The target is a DUF2577 domain-containing protein from Bacillota.

Target sequence: MADLVEALKQLSAETGAGLNPVIIATGVVVSVDPLKIQIDQKTTLLELMLRLTNAVKDHTTEVVIPPVVDSNGDYSSGTYTITIKNGLKIGESVFMIRDQGGQKYTVIDRT

Starting antibody Fv, with each chain numbered sequentially: VH: QVQLVQSGPEVKKPGTSMKISCKASGFDFSKSSMQWVRQARGQRLEWIGWINKDGRFTNYAQKFQERVTITRDMSTSTAYMELSSLRSEDTAVYYCAALDSTYGLLLYWGQGTLVTVSS VL: DIQMTQSPSSLSASVGDRVTITCRASQSITDYLNWYQQKPGRAPKLLIYAAFNLQSGVPSRFSGSGSGTDFTLTISSLQPEDFATYYCQQNSEVPATFGQGTKLEIK

Backbone model:
Amino acid sequence: MADLVEALKQLSAETGAGLNPVIIATGVVVSVDPLKIQIDQKTTLLELMLRLTNAVKDHTTEVVIPPVVDSNGDYSSGTYTITIKNGLKIGESVFMIRDQGGQKYTVIDRT
Amino acid sequence: QVQLVQSGPEVKKPGTSMKISCKASGFDFSKSSMQWVRQARGQRLEWIGWINKDGRFTNYAQKFQERVTITRDMSTSTAYMELSSLRSEDTAVYYCAALDSTYGLLLYWGQGTLVTVSS
Amino acid sequence: DIQMTQSPSSLSASVGDRVTITCRASQSITDYLNWYQQKPGRAPKLLIYAAFNLQSGVPSRFSGSGSGTDFTLTISSLQPEDFATYYCQQNSEVPATFGQGTKLEIK
Repeated sequence: MADLVEALKQLSAETGAGLNPVIIATGVVVSVDPLKIQIDQKTTLLELMLRLTNAVKDHTTEVVIPPVVDSNGDYSSGTYTITIKNGLKIGESVFMIRDQGGQKYTVIDRT
Repeated sequence: QVQLVQSGPEVKKPGTSMKISCKASGFDFSKSSMQWVRQARGQRLEWIGWINKDGRFTNYAQKFQERVTITRDMSTSTAYMELSSLRSEDTAVYYCAALDSTYGLLLYWGQGTLVTVSS
Repeated sequence: DIQMTQSPSSLSASVGDRVTITCRASQSITDYLNWYQQKPGRAPKLLIYAAFNLQSGVPSRFSGSGSGTDFTLTISSLQPEDFATYYCQQNSEVPATFGQGTKLEIK
């Protein structure tokens, strides 16, 4: 009497496939502008399918430099904007998460 | 410290194949894409193709797409490039190179392998 | 494929001179441009990456500039060991094509 168990397995598999679950994926950068990431020998993700974290793109941030005294005795402190150069390069391997629904990939970081 | 050591020079007849090895040491081979470049005498450097760090992806320049195969062996830390249907125009020095993809800051090159294709 | 064109094809200069070599891409590559130095019988050596970043161990007399399609390598005060051929390479997309090279001869 394994018929119920097999039916439940089949229903679970069919339900999962229909929801397009979140999937971890890897790929390699083949173009950086426009961004293209190859995920297998036949499939290359185009820029419109991709969302980038700050770990894989150039971005700016603010830093606060605490007060220091220069050689003239003047105080120097402030908030400065810096650029973090995290942009992807061709040949780099990336780790990605495919969003539920299968339409977008979030590029998390290099592997 | 870091080395890419390529196999020795080859002399080949037209229509045959050649396969060059590139053995890595002094860095983590499993974290680096391996690429291949050639240079004919008096000519520019010509990008052939690469294989990504885990070996899942290869890309070749269109000119070589039908004739080149790039592979890697993690157990021996060695990359390979095979070029088939050799012609006299394939006479060149072939280089392997390792790209440090973490920040794109380092590129290690092999010493080069001269391949001569003549009748 | 992105075509890379260097200028001049060769030049002669004296020790102490400021030398400028240019590279033009057939389409925008943003700043994905590398410069290499190659001496006869040797593999290329990376000098500059991402258009203007000096590779570790490269003398500060070398500098790079440009973005988009037009790029420049400058040697501010030429030294005898700078005799070589210089190549640009785009790494914006595969295939990562090279320029034809600029041969620098020192008088």

Structures and effects on binding are all computational predictions, not measurements.

## Candidate 1

What does heavy-chain Phe57→Leu do to the starting design, the initial template?

It is predicted to weaken binding sharply. In CDR-H2, Phe57 lies against target Gly27, Val28, Gln38, Ile39 and Asp40, whereas the leucine variant has no reliable placement. This template may depend on the ring's broad surface.

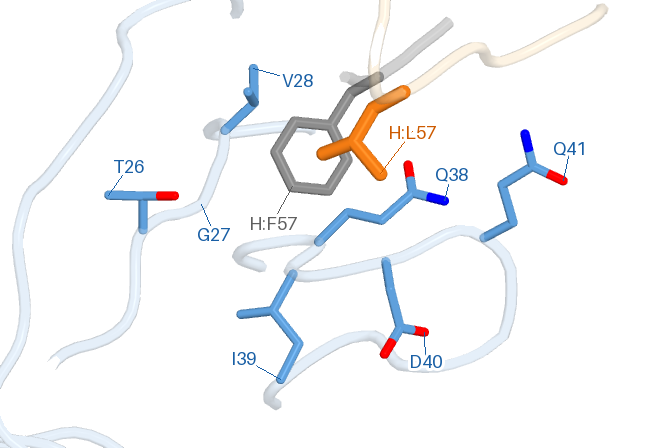
Heavy-chain Phe57→Leu appears near target Val28 and Ile39, with the old side chain gray, the new orange and target residues blue. Throughout, dashed lines are the polar contacts of just the one model drawn; the text counts only contacts that most of the models share.

## Candidate 2

How does heavy-chain Asn52→Asp + light-chain Ser92→Leu fare?

The pair is computed to be favorable and becomes the template. Asp52 still touches target Val28. Leu92, in CDR-L3, keeps the backbone hydrogen bond to target Val32 and adds packing against Val32 and Asp33, a plausible but unisolated benefit. Heavy-chain Thr58 gains a hydrogen bond to target Gln41, while heavy-chain Lys53 and Asn59 lose theirs to the target's Thr111 backbone and Gln38, respectively.

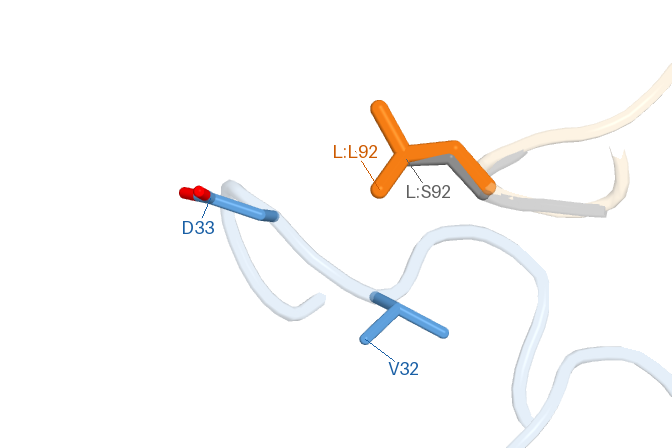
Light-chain Ser92→Leu sits beside target Val32 and Asp33.

## Candidate 3

What follows from heavy-chain Ser33→Gln + light-chain Asn91→Phe + light-chain Glu93→Gln?

This is a much poorer predicted binder, with no dependable pose. In the template, Ser33 hydrogen-bonds to the target's Gly91 backbone, Asn91 touches target Ile90, and Glu93 touches target Ser31. Enlarging the first two may crowd the interface.

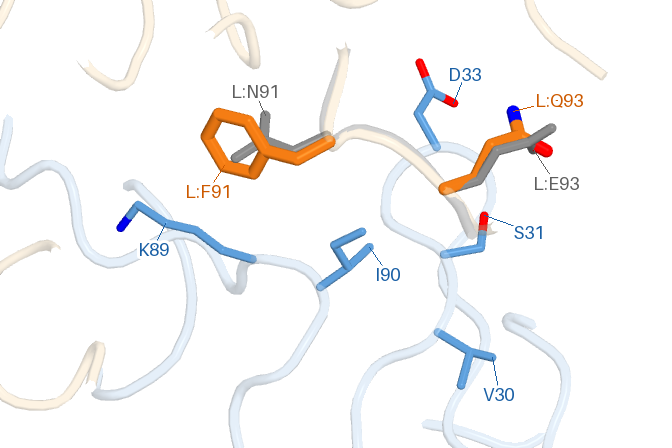
Light-chain Asn91→Phe and Glu93→Gln appear near target Ile90 and Ser31.

## Candidate 4

What about heavy-chain Leu99→Phe + heavy-chain Gly104→Pro + light-chain Ala96→Leu?

Together they are predicted to boost binding, and all three enter the template. Pro104 meets target Lys89 and Glu92, where glycine made no lasting contact, and may also stiffen CDR-H3. Phe99 still rests on target Gly91, and Leu96 still only grazes target Ile90. Heavy-chain Asn59 regains its bond to target Gln38, while heavy-chain Ser33 and light-chain Tyr32 lose theirs to the target backbone. No single substitution can be credited.

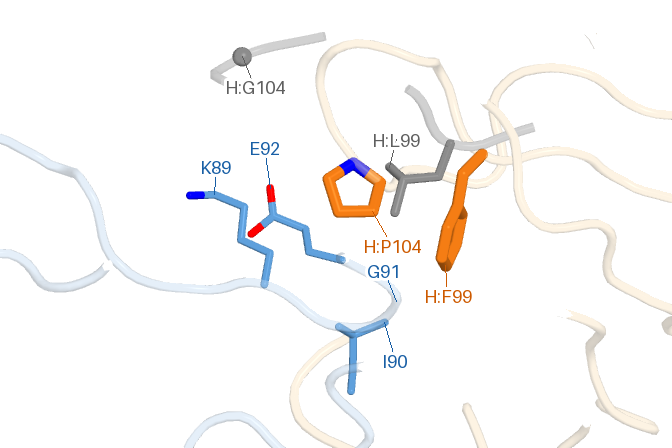
Heavy-chain Leu99→Phe and Gly104→Pro appear with target Lys89 through Glu92.

## Candidate 5

How does heavy-chain Asp52→Leu + Thr58→Gln compare?

It is computed to be unfavorable. Leu52 packs against target Val28, where Asp52 now only brushes target Ser93. Gln58 retains a hydrogen bond to target Gln41 but loses Thr58's backbone bonds to Gln38 and Gln41, which may outweigh the added packing.

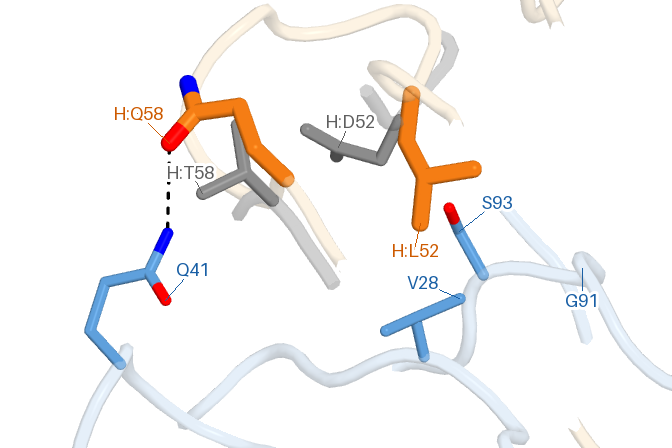
Heavy-chain Asp52→Leu and Thr58→Gln appear near target Val28 and Gln41.

## Candidate 6

What happens with heavy-chain Ser33→Asp + Pro104→Gly?

Predicted binding weakens greatly, and the complex has no trustworthy arrangement. Glycine removes the ring that meets target Lys89 and Glu92, while aspartate adds charge where Ser33 has no steady contact. Either could be responsible.

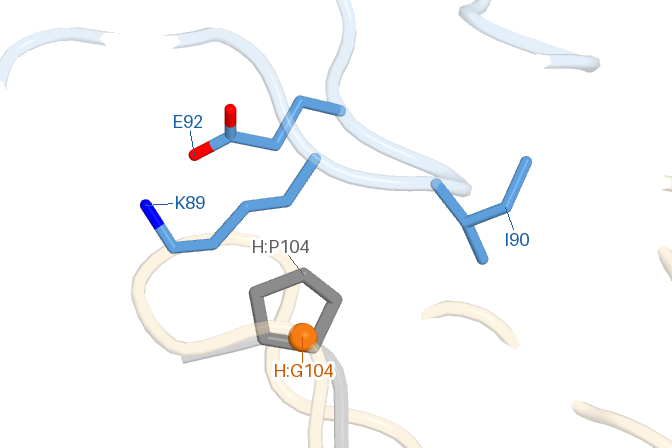
Heavy-chain Pro104→Gly is overlaid on the template's pose near target Lys89 and Glu92.

## Candidate 7

Where does heavy-chain Asp52→Leu + light-chain Tyr32→Phe + light-chain Val94→Ala lead?

It yields a far poorer predicted binder that cannot be placed reliably. Leu52 again replaces a marginal contact, and Phe32 removes the hydroxyl from a ring touching target Val32. Val94 packs against target Val30 and shares a backbone hydrogen bond with it, so alanine may leave that spot underfilled.

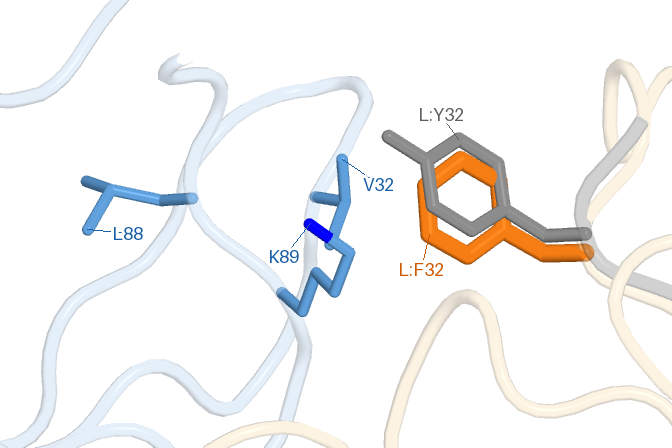
Light-chain Tyr32→Phe appears near target Val32, Leu88 and Lys89.

## Candidate 8

What does light-chain Glu93→Val do alone?

It is predicted to diminish binding. Both side chains touch target Ser31, so the contacts do not explain the loss. A short, branched hydrophobe may suit this polar neighbor less well.

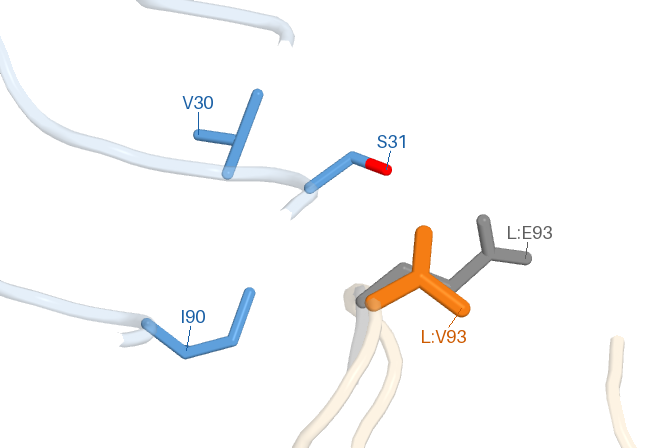
Light-chain Glu93→Val sits beside target Ser31.

## Candidate 9

And light-chain Glu93→Asn?

This too is computed to be unfavorable. Asn93 keeps the packing and adds hydrogen bonds to target Ser31 and the backbone of Val32 and Asp33. Extra bonds need not repay the cost of displacing water. Since valine also falls short, glutamate's length or charge may matter.

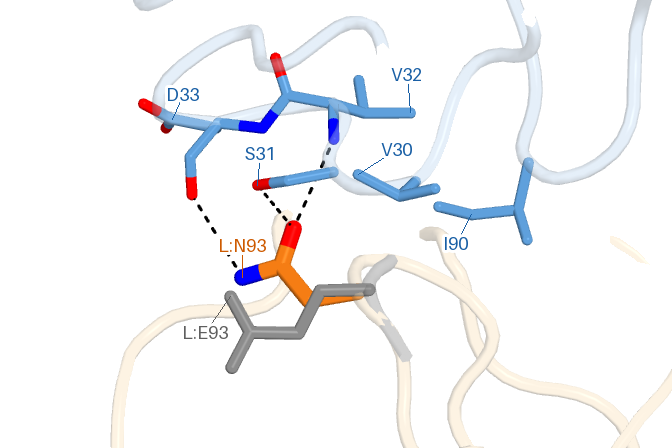
Light-chain Glu93→Asn appears with target Ser31, Val32 and Asp33.

## Candidate 10

How does heavy-chain Lys53→Tyr + Thr58→Tyr perform?

The pair is computed to be strongly unfavorable, leaving the pose uncertain. Lys53 only skims target Ser93 and Thr111, but Thr58 hydrogen-bonds to target Gln38 and Gln41. Bulky rings may fit poorly at either polar site.

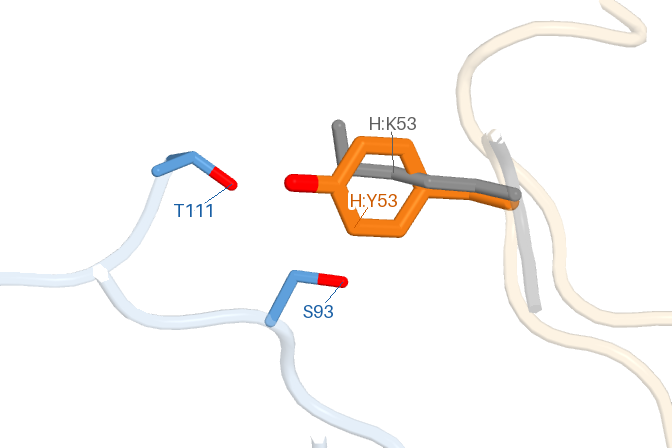
Heavy-chain Lys53→Tyr is overlaid on the template's pose near target Ser93 and Thr111.

## Candidate 11

What comes of heavy-chain Trp50→Glu + heavy-chain Thr58→Leu + light-chain Glu93→Tyr?

Binding is predicted to weaken severely, and no credible pose emerges. Glutamate puts a charge where Trp50 covers target Ile90 and Gly91, and leucine lacks Thr58's hydroxyl for bonding to target Gln41. The Glu93 contact with target Ser31 is altered too, so the causes cannot be separated.

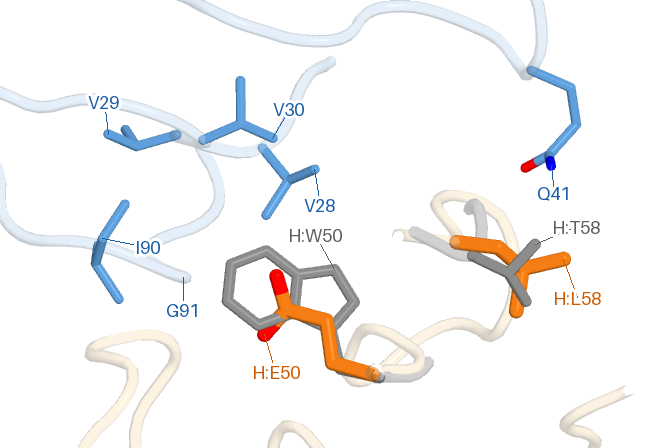
Heavy-chain Trp50→Glu and Thr58→Leu are overlaid on the template's pose near target Ile90 and Gln41.

## Candidate 12

What is the effect of heavy-chain Trp50→Tyr + Arg56→Leu?

The result is a much poorer predicted binder with an unresolved placement. Tyrosine offers less surface for target Ile90 and Gly91, and leucine's side chain cannot reproduce Arg56's hydrogen bond to target Thr26. Both losses may contribute.

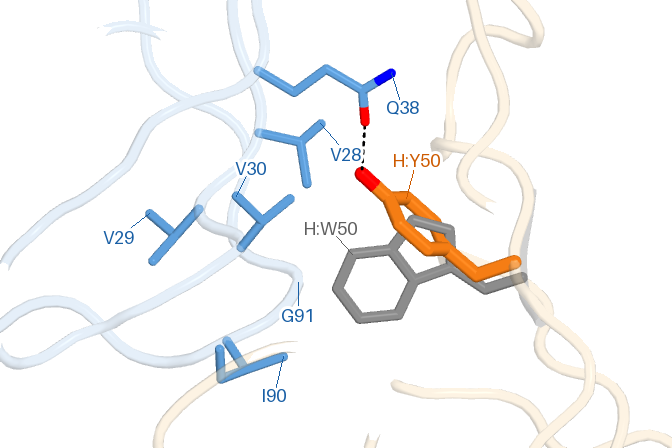
Heavy-chain Trp50→Tyr appears near target Val28, Ile90 and Gly91.

## Candidate 13

How about heavy-chain Tyr103→Arg + light-chain Asn91→Thr?

These are predicted to weaken binding. Tyr103 rests against target Lys89, whereas arginine finds no steady contact, perhaps because like charges repel. Thr91 trades Asn91's packing on target Ile90 for glancing contacts with Val32 and Ile90.

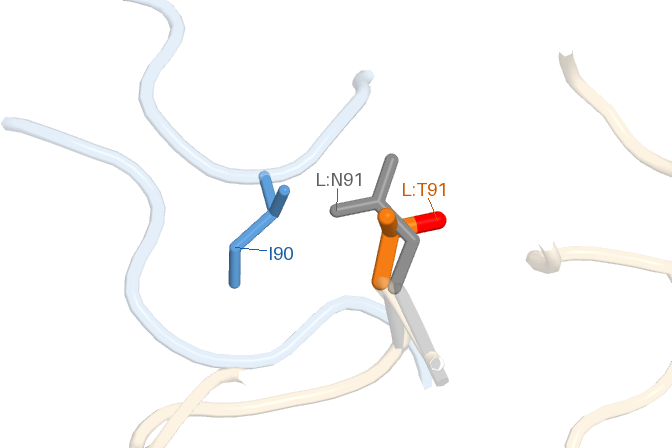
Light-chain Asn91→Thr sits near target Ile90.

## Candidate 14

What results from heavy-chain Lys53→Tyr + Phe57→Met?

The combination is computed to be highly unfavorable and has no convincing pose. Flexible methionine replaces the ring spanning target Val28 and Gln38 through Asp40. Tyr53, in place of the lysine near target Thr111, now features in two large predicted losses, though never alone.

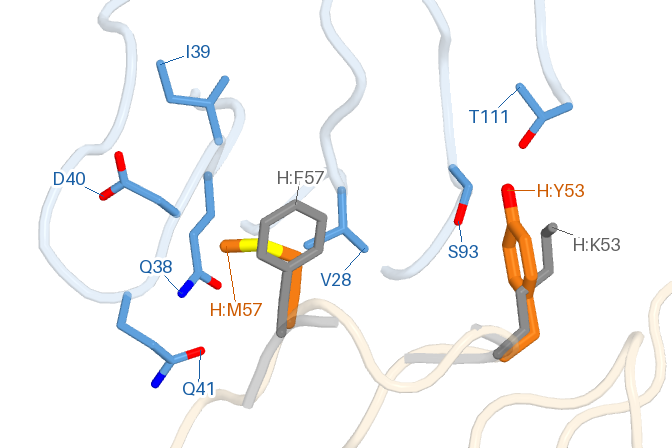
Heavy-chain Lys53→Tyr and Phe57→Met are overlaid on the template's pose near target Thr111 and Val28.

## Candidate 15

How does heavy-chain Arg56→Glu + light-chain Tyr32→Trp turn out?

Predicted binding is essentially unchanged, so the template stays. Glu56 still hydrogen-bonds to target Thr26, and Trp32 keeps target Val32 while also reaching Lys89. Position 56 may need polarity more than a particular charge, although the two effects could be cancelling.

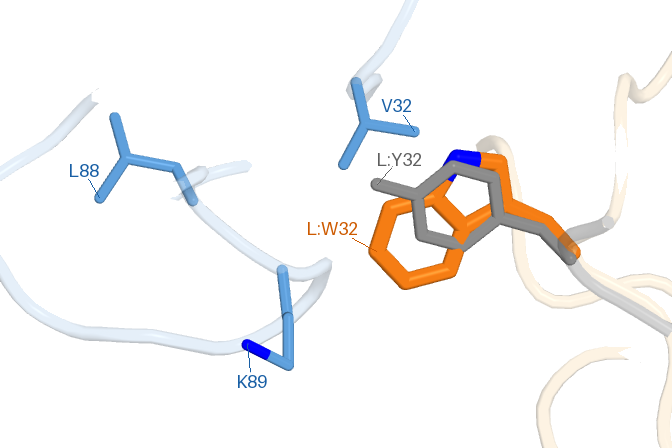
Light-chain Tyr32→Trp appears with target Val32 and Lys89.

## Candidate 16

What does heavy-chain Phe57→Leu do on the current template?

It is predicted to strengthen binding and is carried forward. Leu57 gives up target Gln38 but keeps Gly27, Val28, Ile39 and Asp40. Heavy-chain Asp52 now packs against Val28, and heavy-chain Arg56 gains hydrogen bonds to the target backbone at Thr26 and Ile39.

The same substitution caused a large predicted loss in Candidate 1. The substitutions adopted since may steady the interface enough for a smaller side chain to let CDR-H2 settle closer.

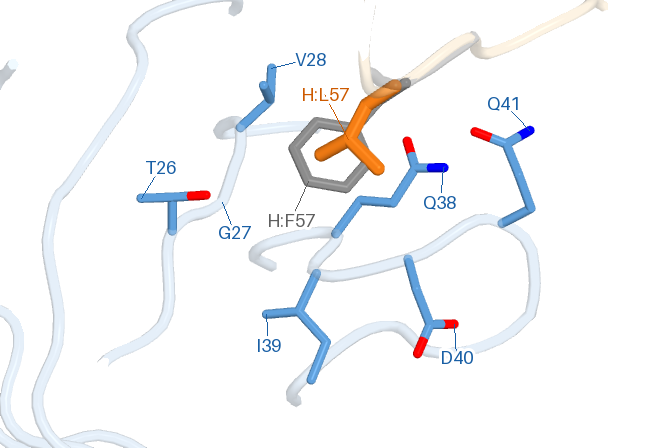
Heavy-chain Phe57→Leu appears with target Thr26 through Val28 and Gln38 through Gln41.

## Candidate 17

What about heavy-chain Tyr103→Leu + light-chain Tyr32→Gly + light-chain Leu96→Tyr?

This is predicted to diminish binding drastically, with no reliable complex. It removes the rings touching target Lys89 and Val32 and adds one where Leu96 grazes target Ile90. Lost packing, crowding or both could be at work.

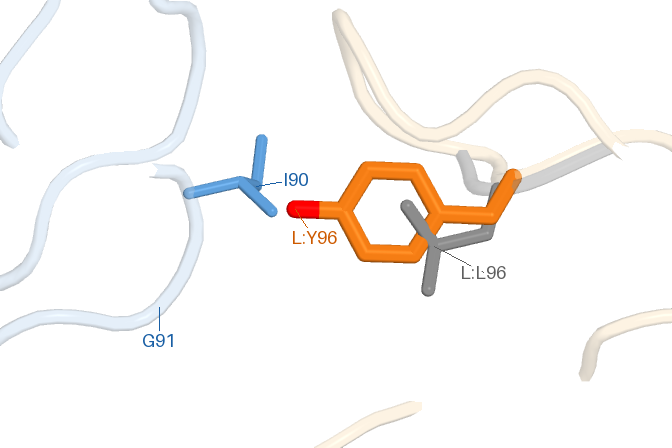
Light-chain Leu96→Tyr is overlaid on the template's pose near target Ile90 and Gly91.

## What the predictions favor

Candidate 16 is the best overall, a far better predicted binder than the start, with a moderately confident interface. It carries heavy-chain Asn52→Asp + Phe57→Leu + Leu99→Phe + Gly104→Pro and light-chain Ser92→Leu + Ala96→Leu.

Final sequence: VH: QVQLVQSGPEVKKPGTSMKISCKASGFDFSKSSMQWVRQARGQRLEWIGWIDKDGRLTNYAQKFQERVTITRDMSTSTAYMELSSLRSEDTAVYYCAAFDSTYPLLLYWGQGTLVTVSS VL: DIQMTQSPSSLSASVGDRVTITCRASQSITDYLNWYQQKPGRAPKLLIYAAFNLQSGVPSRFSGSGSGTDFTLTISSLQPEDFATYYCQQNLEVPLTFGQGTKLEIK

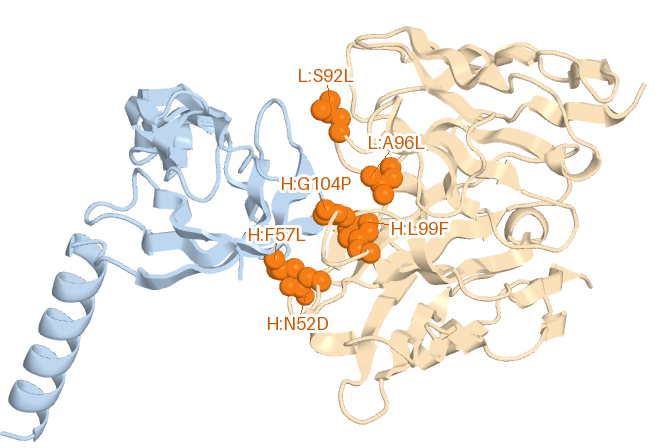
The final complex shows the target in pale blue and the binder in pale orange, with substituted side chains as orange spheres.

The predictions favor hydrophobic cover for target Val28, Ile90 and Gly91, supplied by heavy-chain Trp50, Leu57 and Phe99, with leucine preferred at 57 only in the improved setting. Target Lys89 appears to suit the uncharged rings of heavy-chain Tyr103 and Pro104. Target Thr26, Gln38, Gln41 and Thr111 take hydrogen bonds from polar heavy-chain Arg56, Asn59, Thr58 and Lys53.

Along target Val30 through Val32, the favored arrangement has backbone bonds from light-chain Leu92 and Val94, glutamate at light-chain 93 and an aromatic ring at light-chain 32.

The clearest substitutions to avoid are valine and asparagine at light-chain 93. Evidence from combinations also argues against shrinking heavy-chain Trp50, replacing heavy-chain Thr58, putting tyrosine at heavy-chain 53 or placing a positive charge beside target Lys89.